An aspartate sat midway along a strand of the target, a DUF3889 domain-containing protein from an unclassified Bacillus, with its negative charge facing an 87-residue helical minibinder. All structures here were predicted, and each effect on binding was a computational judgment of the modelled interface rather than a measurement.

Target sequence: MARNVEYEQRPAPAYAKWGRIAMQETKRKYPNAQIVDYLHVGRKENPKTTTETFKLWLKQAGREFGVYVTIKFDTKTEKLLQLTIKETNR

Starting binder: MISLVELLEELIRKEDASALDEFIERYEGMGEIKSGFDAVIENNKDVLSKEVRERFTKLMRKAKSIEEAKKILIRLGELVIFKKELQ

A model of the two together, with the target as the first chain:
């Protein structure tokens, strides 16, 4: 297999910082739930603001459900502008 | 010399999600990826319930490409790191 990796000066994926925050805020909102799955859904980057979206799957008292965590932040400064958590039926 | 599996576990222990992702992206074989996956499952049962371990094992079993398998290992490793941080 030909070499296909050139990682000399790649910035670390910024979503990991936000994934940690998504987990923390979800645990804060649902302190009695177990987070059983995690998915970085995607990133939408614009010059002024960036949005990171995560899906977390929770289990609480035999009930399983998902949440979408959407984090909007200033693209240049990474200042948090908005964080929302929306339940799904999954 | 540290093996690939040992380095993966060190990055998880250090809770360095960014370094973890970048390291996994450099894997070149399905065997390496699956070996790392099995190690993470086995060595982190303190934060991975049986349900979570079975869920990820099913996902990895169904993976049909190196790229898909890398994404699954990244998801698992990040989940482990984040759960350790919540303790």
């Amino acid at each position: 297999m030909a070499r296909n990796v050139e990682y000399e000066q790649r910035p670390a994926p910024a979503y990991a910082k936000w994934g940690r925050i998504a987990m923390q805020e979800t645990k804060r909102k649902y302190p009695n739930a177990q987070i059983v799955d995690y998915l970085h859904v995607g990133r939408k980057e614009n010059p002024k603001t960036t949005t990171e979206t995560f899906k977390l799957w929770l289990k609480q008292a035999g009930r399983e459900f998902g949440v979408y965590v959407t984090i909007k932040f200033d693209t240049k400064t990474e200042k948090l502008l908005q964080l929302t958590i929306k339940e799904t039926n999954r | 010399m540290i093996s690939l599996v040992e380095l993966l576990e060190e990055l998880i222990r250090k809770e360095d999600a960014s370094a973890l992702d970048e390291f996994i992206e450099r894997y070149e074989g399905m065997g390496e990826i699956k070996s790392g996956f099995d190690a993470v499952i086995e060595n982190n049962k303190d934060v991975l319930s049986k349900e979570v371990r079975e869920r990820f094992t099913k996902l990895m079993r169904k993976a049909k490409s190196i790229e898909e398998a890398k994404k699954i290992l990244i998801r698992l490793g990040e989940l482990v790191i984040f759960k350790k941080e919540l303790q």

That aspartate was the target's Asp37. At the start, binder helix 4 lay against it and the neighboring strand residues, while helix 5 reached from the target's Tyr38 to the target helix bearing Arg20 and Met23. Each variant was compared with the parent sequence, meaning the best design up to that point.

## Variant 1: Glu51Asp + Glu85Asp

Binder Glu51, in helix 4, formed a salt bridge with target Lys59 but lay near the like-charged Glu64. Glu85, in helix 5, rested against target Arg20.

Shortening both was predicted to improve binding, and the pair was carried forward. In a shifted pose, Asp51 kept the salt bridge without the close approach to Glu64, and Asp85 paired with Arg20. Less repulsion or the added charge pair could explain the gain.

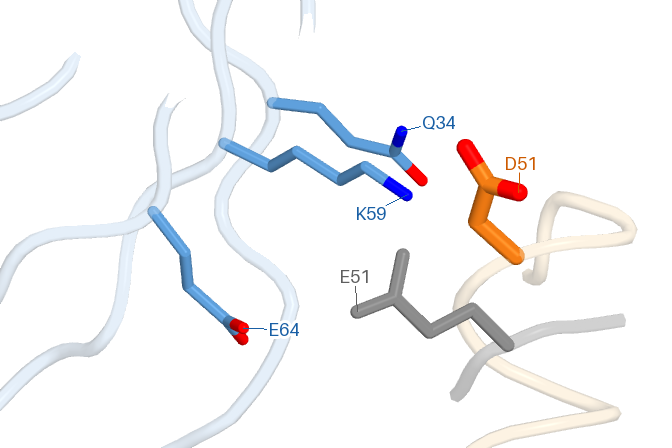
Glu51Asp near target Gln34, Lys59 and Glu64, with the old side chain gray, the new one orange and target residues blue. Here and below, any dashes link polar atoms that lie close in one sampled model; the description keeps to bonds found in a majority of the models.

## Variant 2: Asp21Met + Glu22Trp + Phe82Val

In helix 2, Asp21 hydrogen-bonded to target Tyr15 and Glu22 paired with target Arg10. Phe82, in helix 5, lay against the target's Gly19, Arg20, Met23 and Tyr38.

Predicted binding was weaker, and the binder could not be placed reliably. Valine may have been too small to replace the ring, though polar contacts were sacrificed too.

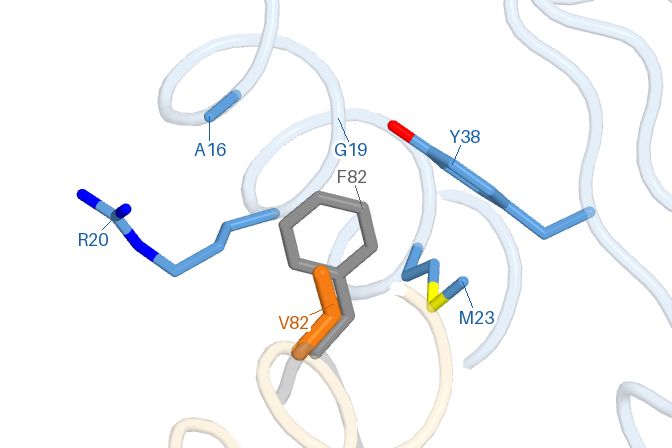
Phe82Val with target Ala16, Gly19, Arg20, Met23 and Tyr38.

## Variant 3: Phe56Leu

The ring of Phe56, in helix 4, leaned on target Asp37.

This substitution was computed to be unfavorable. Leucine only grazed the aspartate, probably giving up packing while offering the carboxylate no polar partner in return.

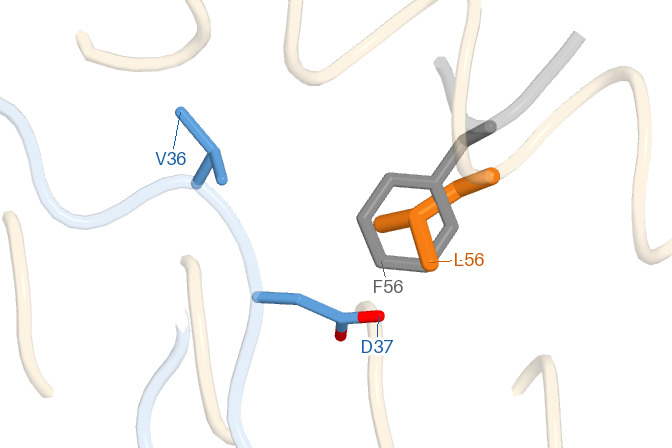
Phe56Leu beside target Val36 and Asp37.

## Variant 4: Phe23Met + Arg75Ile + Phe82Leu

The binder's Phe23, in helix 2, touched target Tyr7. In helix 5, Arg75 formed a salt bridge with target Asp37 and lay along Leu39, while Phe82 covered the patch around target Gly19.

The variant underperformed badly in silico, with no dependable binding mode. Losing a charge pair along with aromatic surface was a plausible cause, but the individual costs could not be separated.

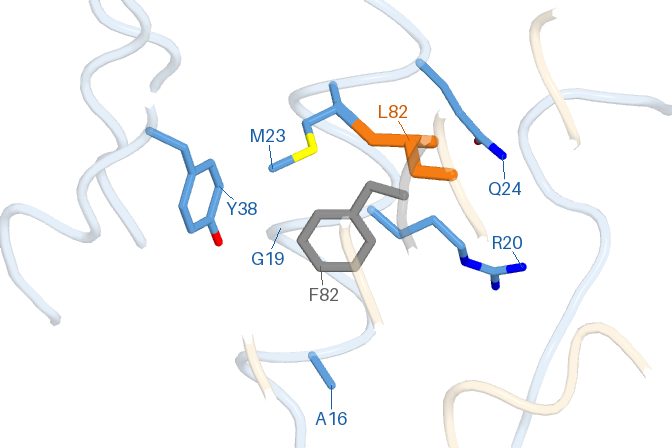
Phe82Leu among target Ala16, Gly19, Arg20, Met23, Gln24 and Tyr38.

## Variant 5: Leu79Val + Phe82Thr + Leu86Arg

Leu79, Phe82 and Leu86 lined one face of helix 5, and all touched target Met23. Leu86 also reached target Gln24.

Together, the substitutions were predicted to impair binding severely, leaving the pose uncertain. Smaller or more polar side chains presumably stripped away the hydrophobic cover for the methionine.

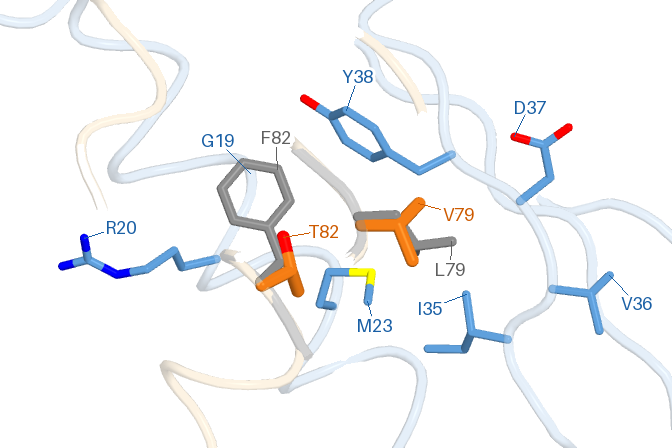
Phe82Thr and Leu79Val, laid onto the parent's pose, near target Gly19, Arg20, Met23 and Ile35 through Tyr38.

## Variant 6: Asp51His + Phe56Trp + Arg75Asn

Asp51 was paired with target Lys59, while Phe56 and Arg75 both met target Asp37.

The combination was computed to be unfavorable. The binder shifted and Trp56 hydrogen-bonded to Asp37, but His51 had no lasting contact and Asn75 only brushed the target. The new hydrogen bond apparently could not make up for the lost salt bridges.

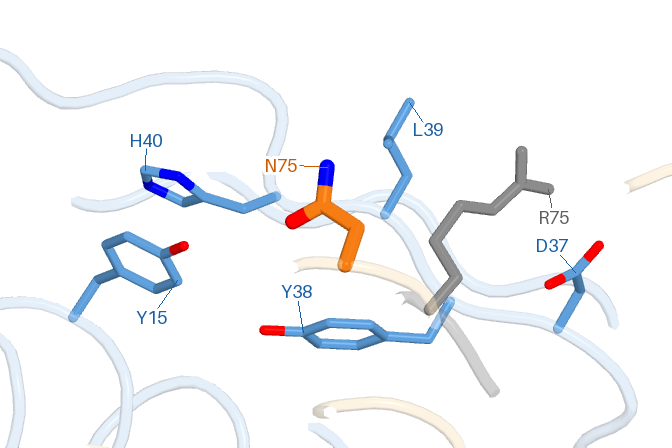
Arg75Asn near target Tyr15, Asp37, Tyr38, Leu39 and His40.

## Variant 7: Leu59Met

The binder's Leu59, in helix 4, sat at the fringe of target Asp37.

Predicted binding was essentially unchanged, so the parent sequence stood. Methionine made the same marginal contact, as might be expected when similar nonpolar side chains are exchanged at an edge.

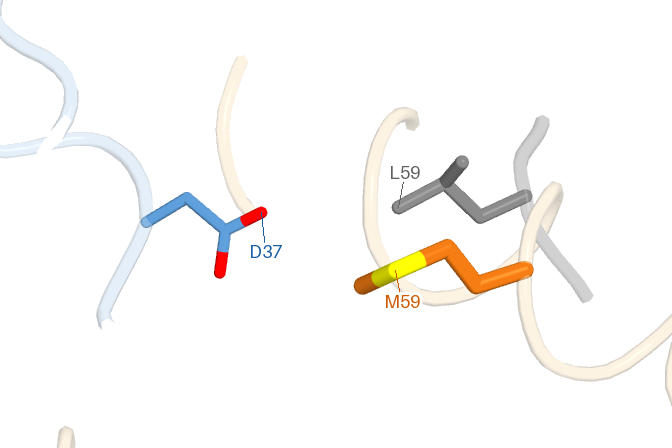
Leu59Met near target Asp37.

## Variant 8: Asp21Glu

Binder Asp21 accepted a hydrogen bond from target Tyr15.

The substitution was computed to be neutral and was not kept. Glutamate preserved the bond, suggesting room for either length of acid. A new contact between binder Leu86 and target Lys27 brought no evident benefit.

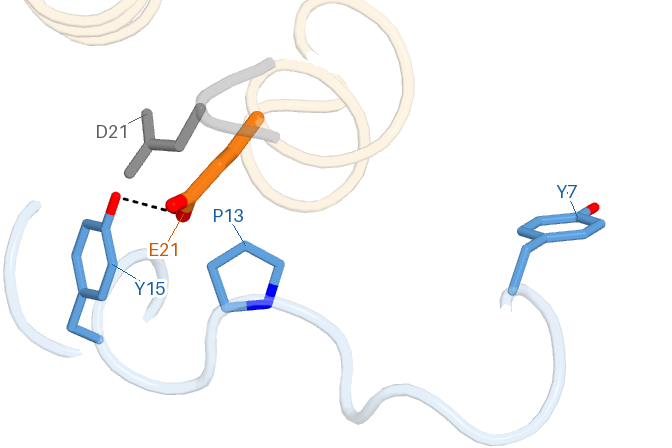
Asp21Glu with target Tyr7, Pro13 and Tyr15.

## Variant 9: Leu79Lys

Leu79, in helix 5, was in contact with target Met23.

Predicted binding was far weaker, and no trustworthy pose emerged. As the only change, lysine was responsible, probably because it put a charge against a largely nonpolar patch, where shedding water is costly.

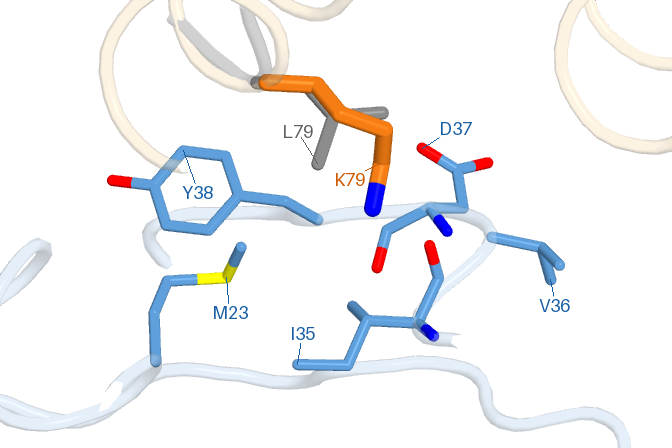
Leu79Lys, laid onto the parent's pose, beside target Met23 and Ile35 through Tyr38.

## Variant 10: Leu7Lys + Ser18Glu + Val52Ser

Leu7, in helix 1, had no persistent target contact. Ser18, in helix 2, touched the target's loop residues Ala12 and Pro13, and Val52, in helix 4, sat against target Val36.

This variant outperformed the parent sequence in silico and replaced it. Lys7 stayed clear of the target, Glu18 kept the loop contacts, and Ser52 added a hydrogen bond to the Val36 backbone. The pose shifted, bringing binder Glu78 against target Tyr15 and Phe82 against target Ala16, while Glu22 lost its salt bridge. A hydroxyl suits an exposed strand backbone, although its contribution was not isolated.

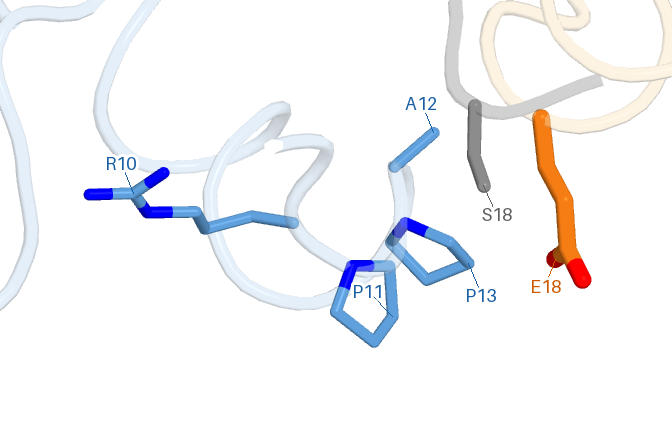
Ser18Glu beside target Arg10, Pro11, Ala12 and Pro13.

## Variant 11: Arg75Ile

Binder Arg75 now paired with target Asp37, hydrogen-bonded to the Tyr38 backbone and lay against Tyr38 and Leu39.

On its own, this substitution was computed to be strongly unfavorable. Isoleucine retained only the packing against Tyr38. Arginine's long reach and charged, hydrogen-donating tip seemed to matter far more than nonpolar bulk.

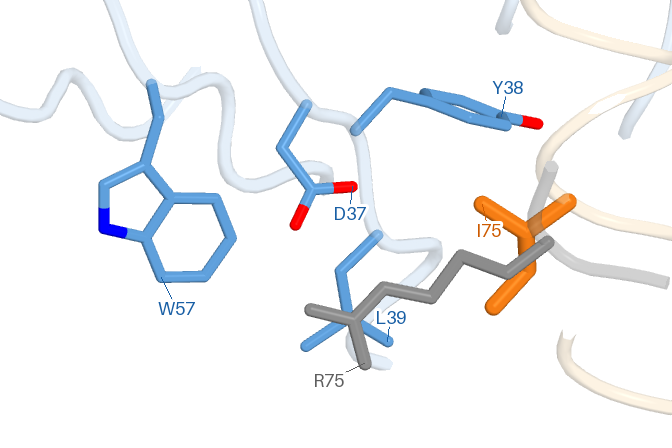
Arg75Ile with target Asp37, Tyr38, Leu39 and Trp57.

## Variant 12: Leu20Ile + Asp51Glu + Ser52Thr

Leu20, in helix 2, did not engage the target consistently. Asp51 paired with target Lys59, and Ser52 bonded to the backbone of target Val36.

These conservative changes were predicted to impair binding. Ile20 remained uninvolved and Thr52 kept the hydrogen bond, but Glu51 touched Lys59 without a salt bridge. That loss may have outweighed a new pairing of binder Arg55 with target Glu64, though glutamate had managed to bridge to Lys59 in the starting design.

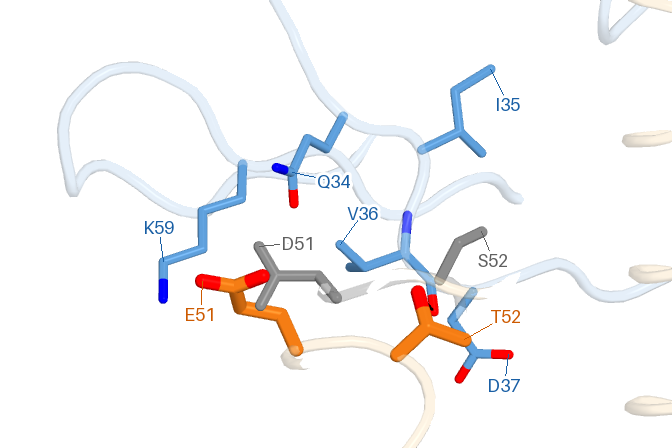
Asp51Glu and Ser52Thr near target Gln34 through Asp37 and Lys59.

## Variant 13: Arg55Met + Leu86Met

Arg55, in helix 4, formed a salt bridge with target Asp37 and rested on Trp57. Leu86 touched target Met23 and Gln24.

Predicted binding became much weaker, and the binder's placement was unreliable. Methionine can mimic arginine's stalk but not its charge, making position 55 the likelier cause, although neither change was tested alone.

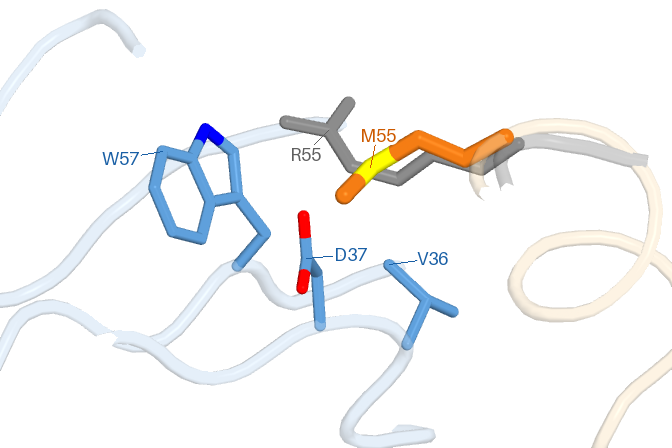
Arg55Met, laid onto the parent's pose, with target Val36, Asp37 and Trp57.

## Variant 14: Phe56His

Binder Phe56 still presented a nonpolar ring to target Asp37.

Histidine was computed to be favorable and entered the parent sequence. It kept the packing and added a hydrogen bond to Asp37. A flat ring bearing a donor probably suited the carboxylate better than phenylalanine or leucine did. Tryptophan had also made such a bond, but in a variant that lost salt bridges.

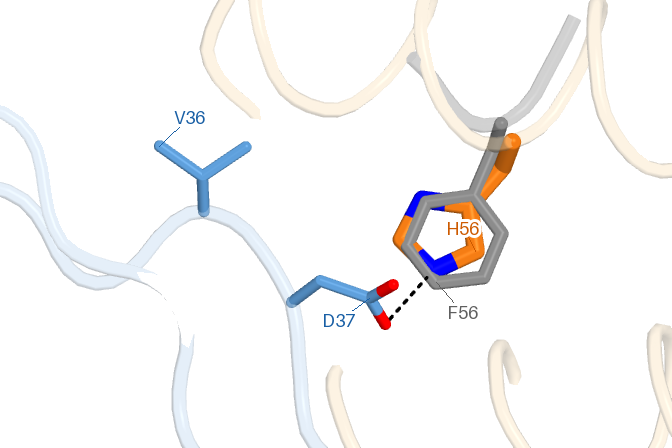
Phe56His beside target Val36 and Asp37.

## Variant 15: Asp21Arg + Leu59Arg + Arg75Asp

Asp21 by now only skimmed target Pro13 and Tyr15, and Leu59 skimmed target Asp37. Arg75 held its bonds to Asp37 and the Tyr38 backbone.

The variant underperformed in silico. Arg21 bonded to the backbone of target Ala12, Arg59 reached target Leu39, Asp75 bonded to target Tyr15, and binder Lys71 engaged target His40. These gains may have softened the loss of Arg75's salt bridge, but evidently did not repay it.

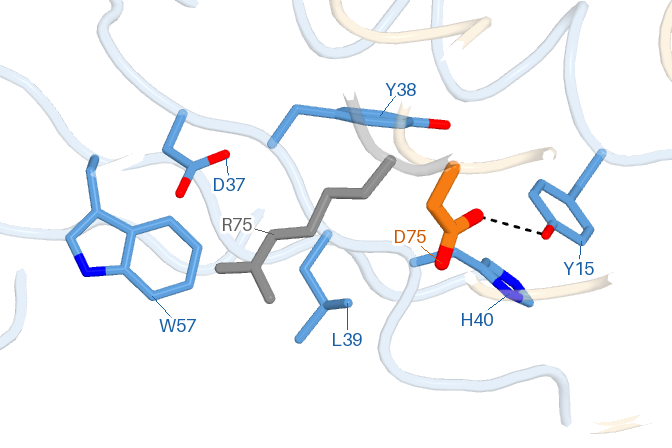
Arg75Asp with target Tyr15, Asp37 through His40, and Trp57.

## Variant 16: Asp21Gln + Glu22Ala + Leu79Phe

Asp21 was marginal and Glu22 no longer had a regular partner. Leu79 made only glancing contact with the target's Met23 and Val36 through Tyr38.

Predicted binding was stronger, and all three substitutions were retained. Gln21 settled against target Pro13, Ala22 made no stable contact, and Phe79 pressed against target Met23 and Ile35 through Tyr38. Better filling of the space between target helix and strand was the likeliest explanation, though the helix 2 changes may have contributed.

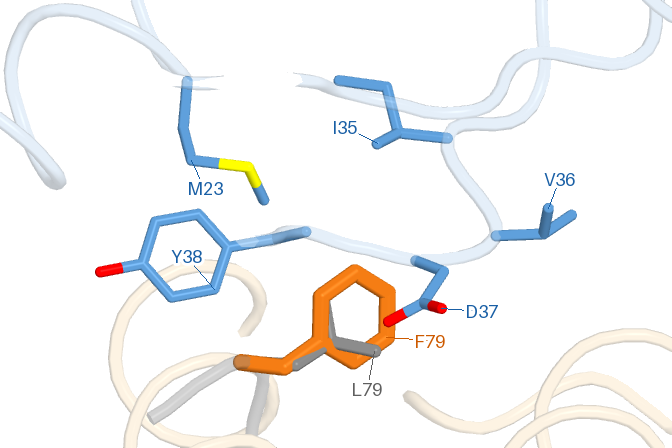
Leu79Phe with target Met23, Ile35, Val36, Asp37 and Tyr38.

## Variant 17: Ser3Thr

Ser3, in binder helix 1, lay away from the interface.

The variant performed on a par with the parent sequence in silico and was set aside. Threonine was likewise out of contact, which probably explained the lack of effect.

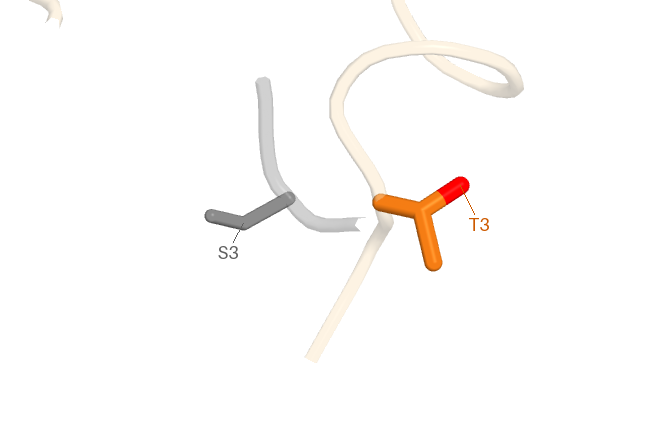
Ser3Thr, with no target residue close enough to be drawn.

## Variant 18: Ala17Tyr + Arg55Asn + Leu86Asn

Ala17, in helix 2, lightly touched target Ala16 and Arg20. Arg55 engaged target Asp37 and Trp57, and Leu86 lay against target Met23, Gln24 and Lys27.

The set was predicted to impair binding sharply. The pose moved, neither Tyr17 nor Asn86 held a contact, and Asn55 scarcely reached Asp37. The short amides probably could replace neither the salt bridge nor the hydrophobic packing.

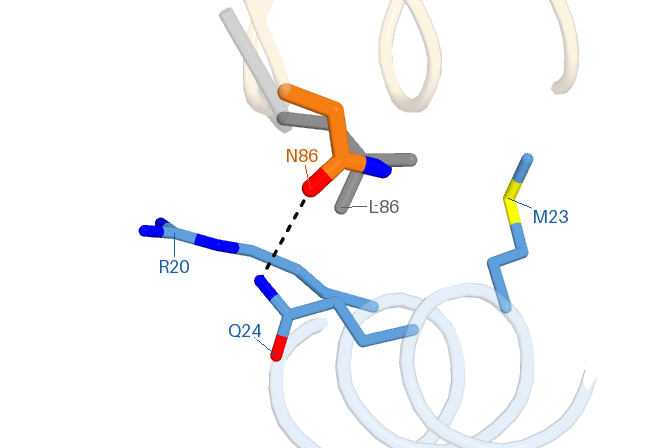
Leu86Asn near target Arg20, Met23 and Gln24, with the old binder laid onto the new pose.

## What the predictions favored

The best design was variant 16, which combined Leu7Lys + Ser18Glu + Asp21Gln + Glu22Ala + Glu51Asp + Val52Ser + Phe56His + Leu79Phe + Glu85Asp. Its interface was modelled with confidence, and its predicted binding was far stronger than that of the starting design.

Final binder: MISLVEKLEELIRKEDAEALQAFIERYEGMGEIKSGFDAVIENNKDVLSKDSRERHTKLMRKAKSIEEAKKILIRLGEFVIFKKDLQ

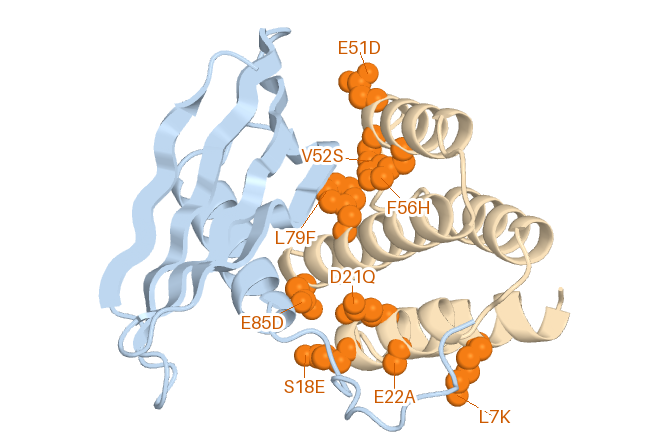
The final complex, with the target pale blue, the binder pale orange and side chains that differed from the start as orange spheres.

Around target Asp37, the predictions favored positive charges and hydrogen-bond donors: arginine at binder positions 75 and 55, and histidine at 56. Single substitutions supported the choices at 75 and 56, whereas the case for 55 rested on combinations. Further along the site, the preferred designs had a short acid at 51 for target Lys59 and a serine at 52 for the Val36 backbone.

Around target Met23 and Tyr38, the predictions favored large nonpolar side chains on helix 5: phenylalanine at 79 and 82, and leucine at 86. Every variant that replaced Phe82 or Leu86 fared worse, though always alongside other changes. Conservative substitutions at 3, 21 and 59 made little difference. The changes to avoid were removing either arginine from Asp37, putting leucine at 56, placing a charge at 79, and shrinking the hydrophobic face of helix 5.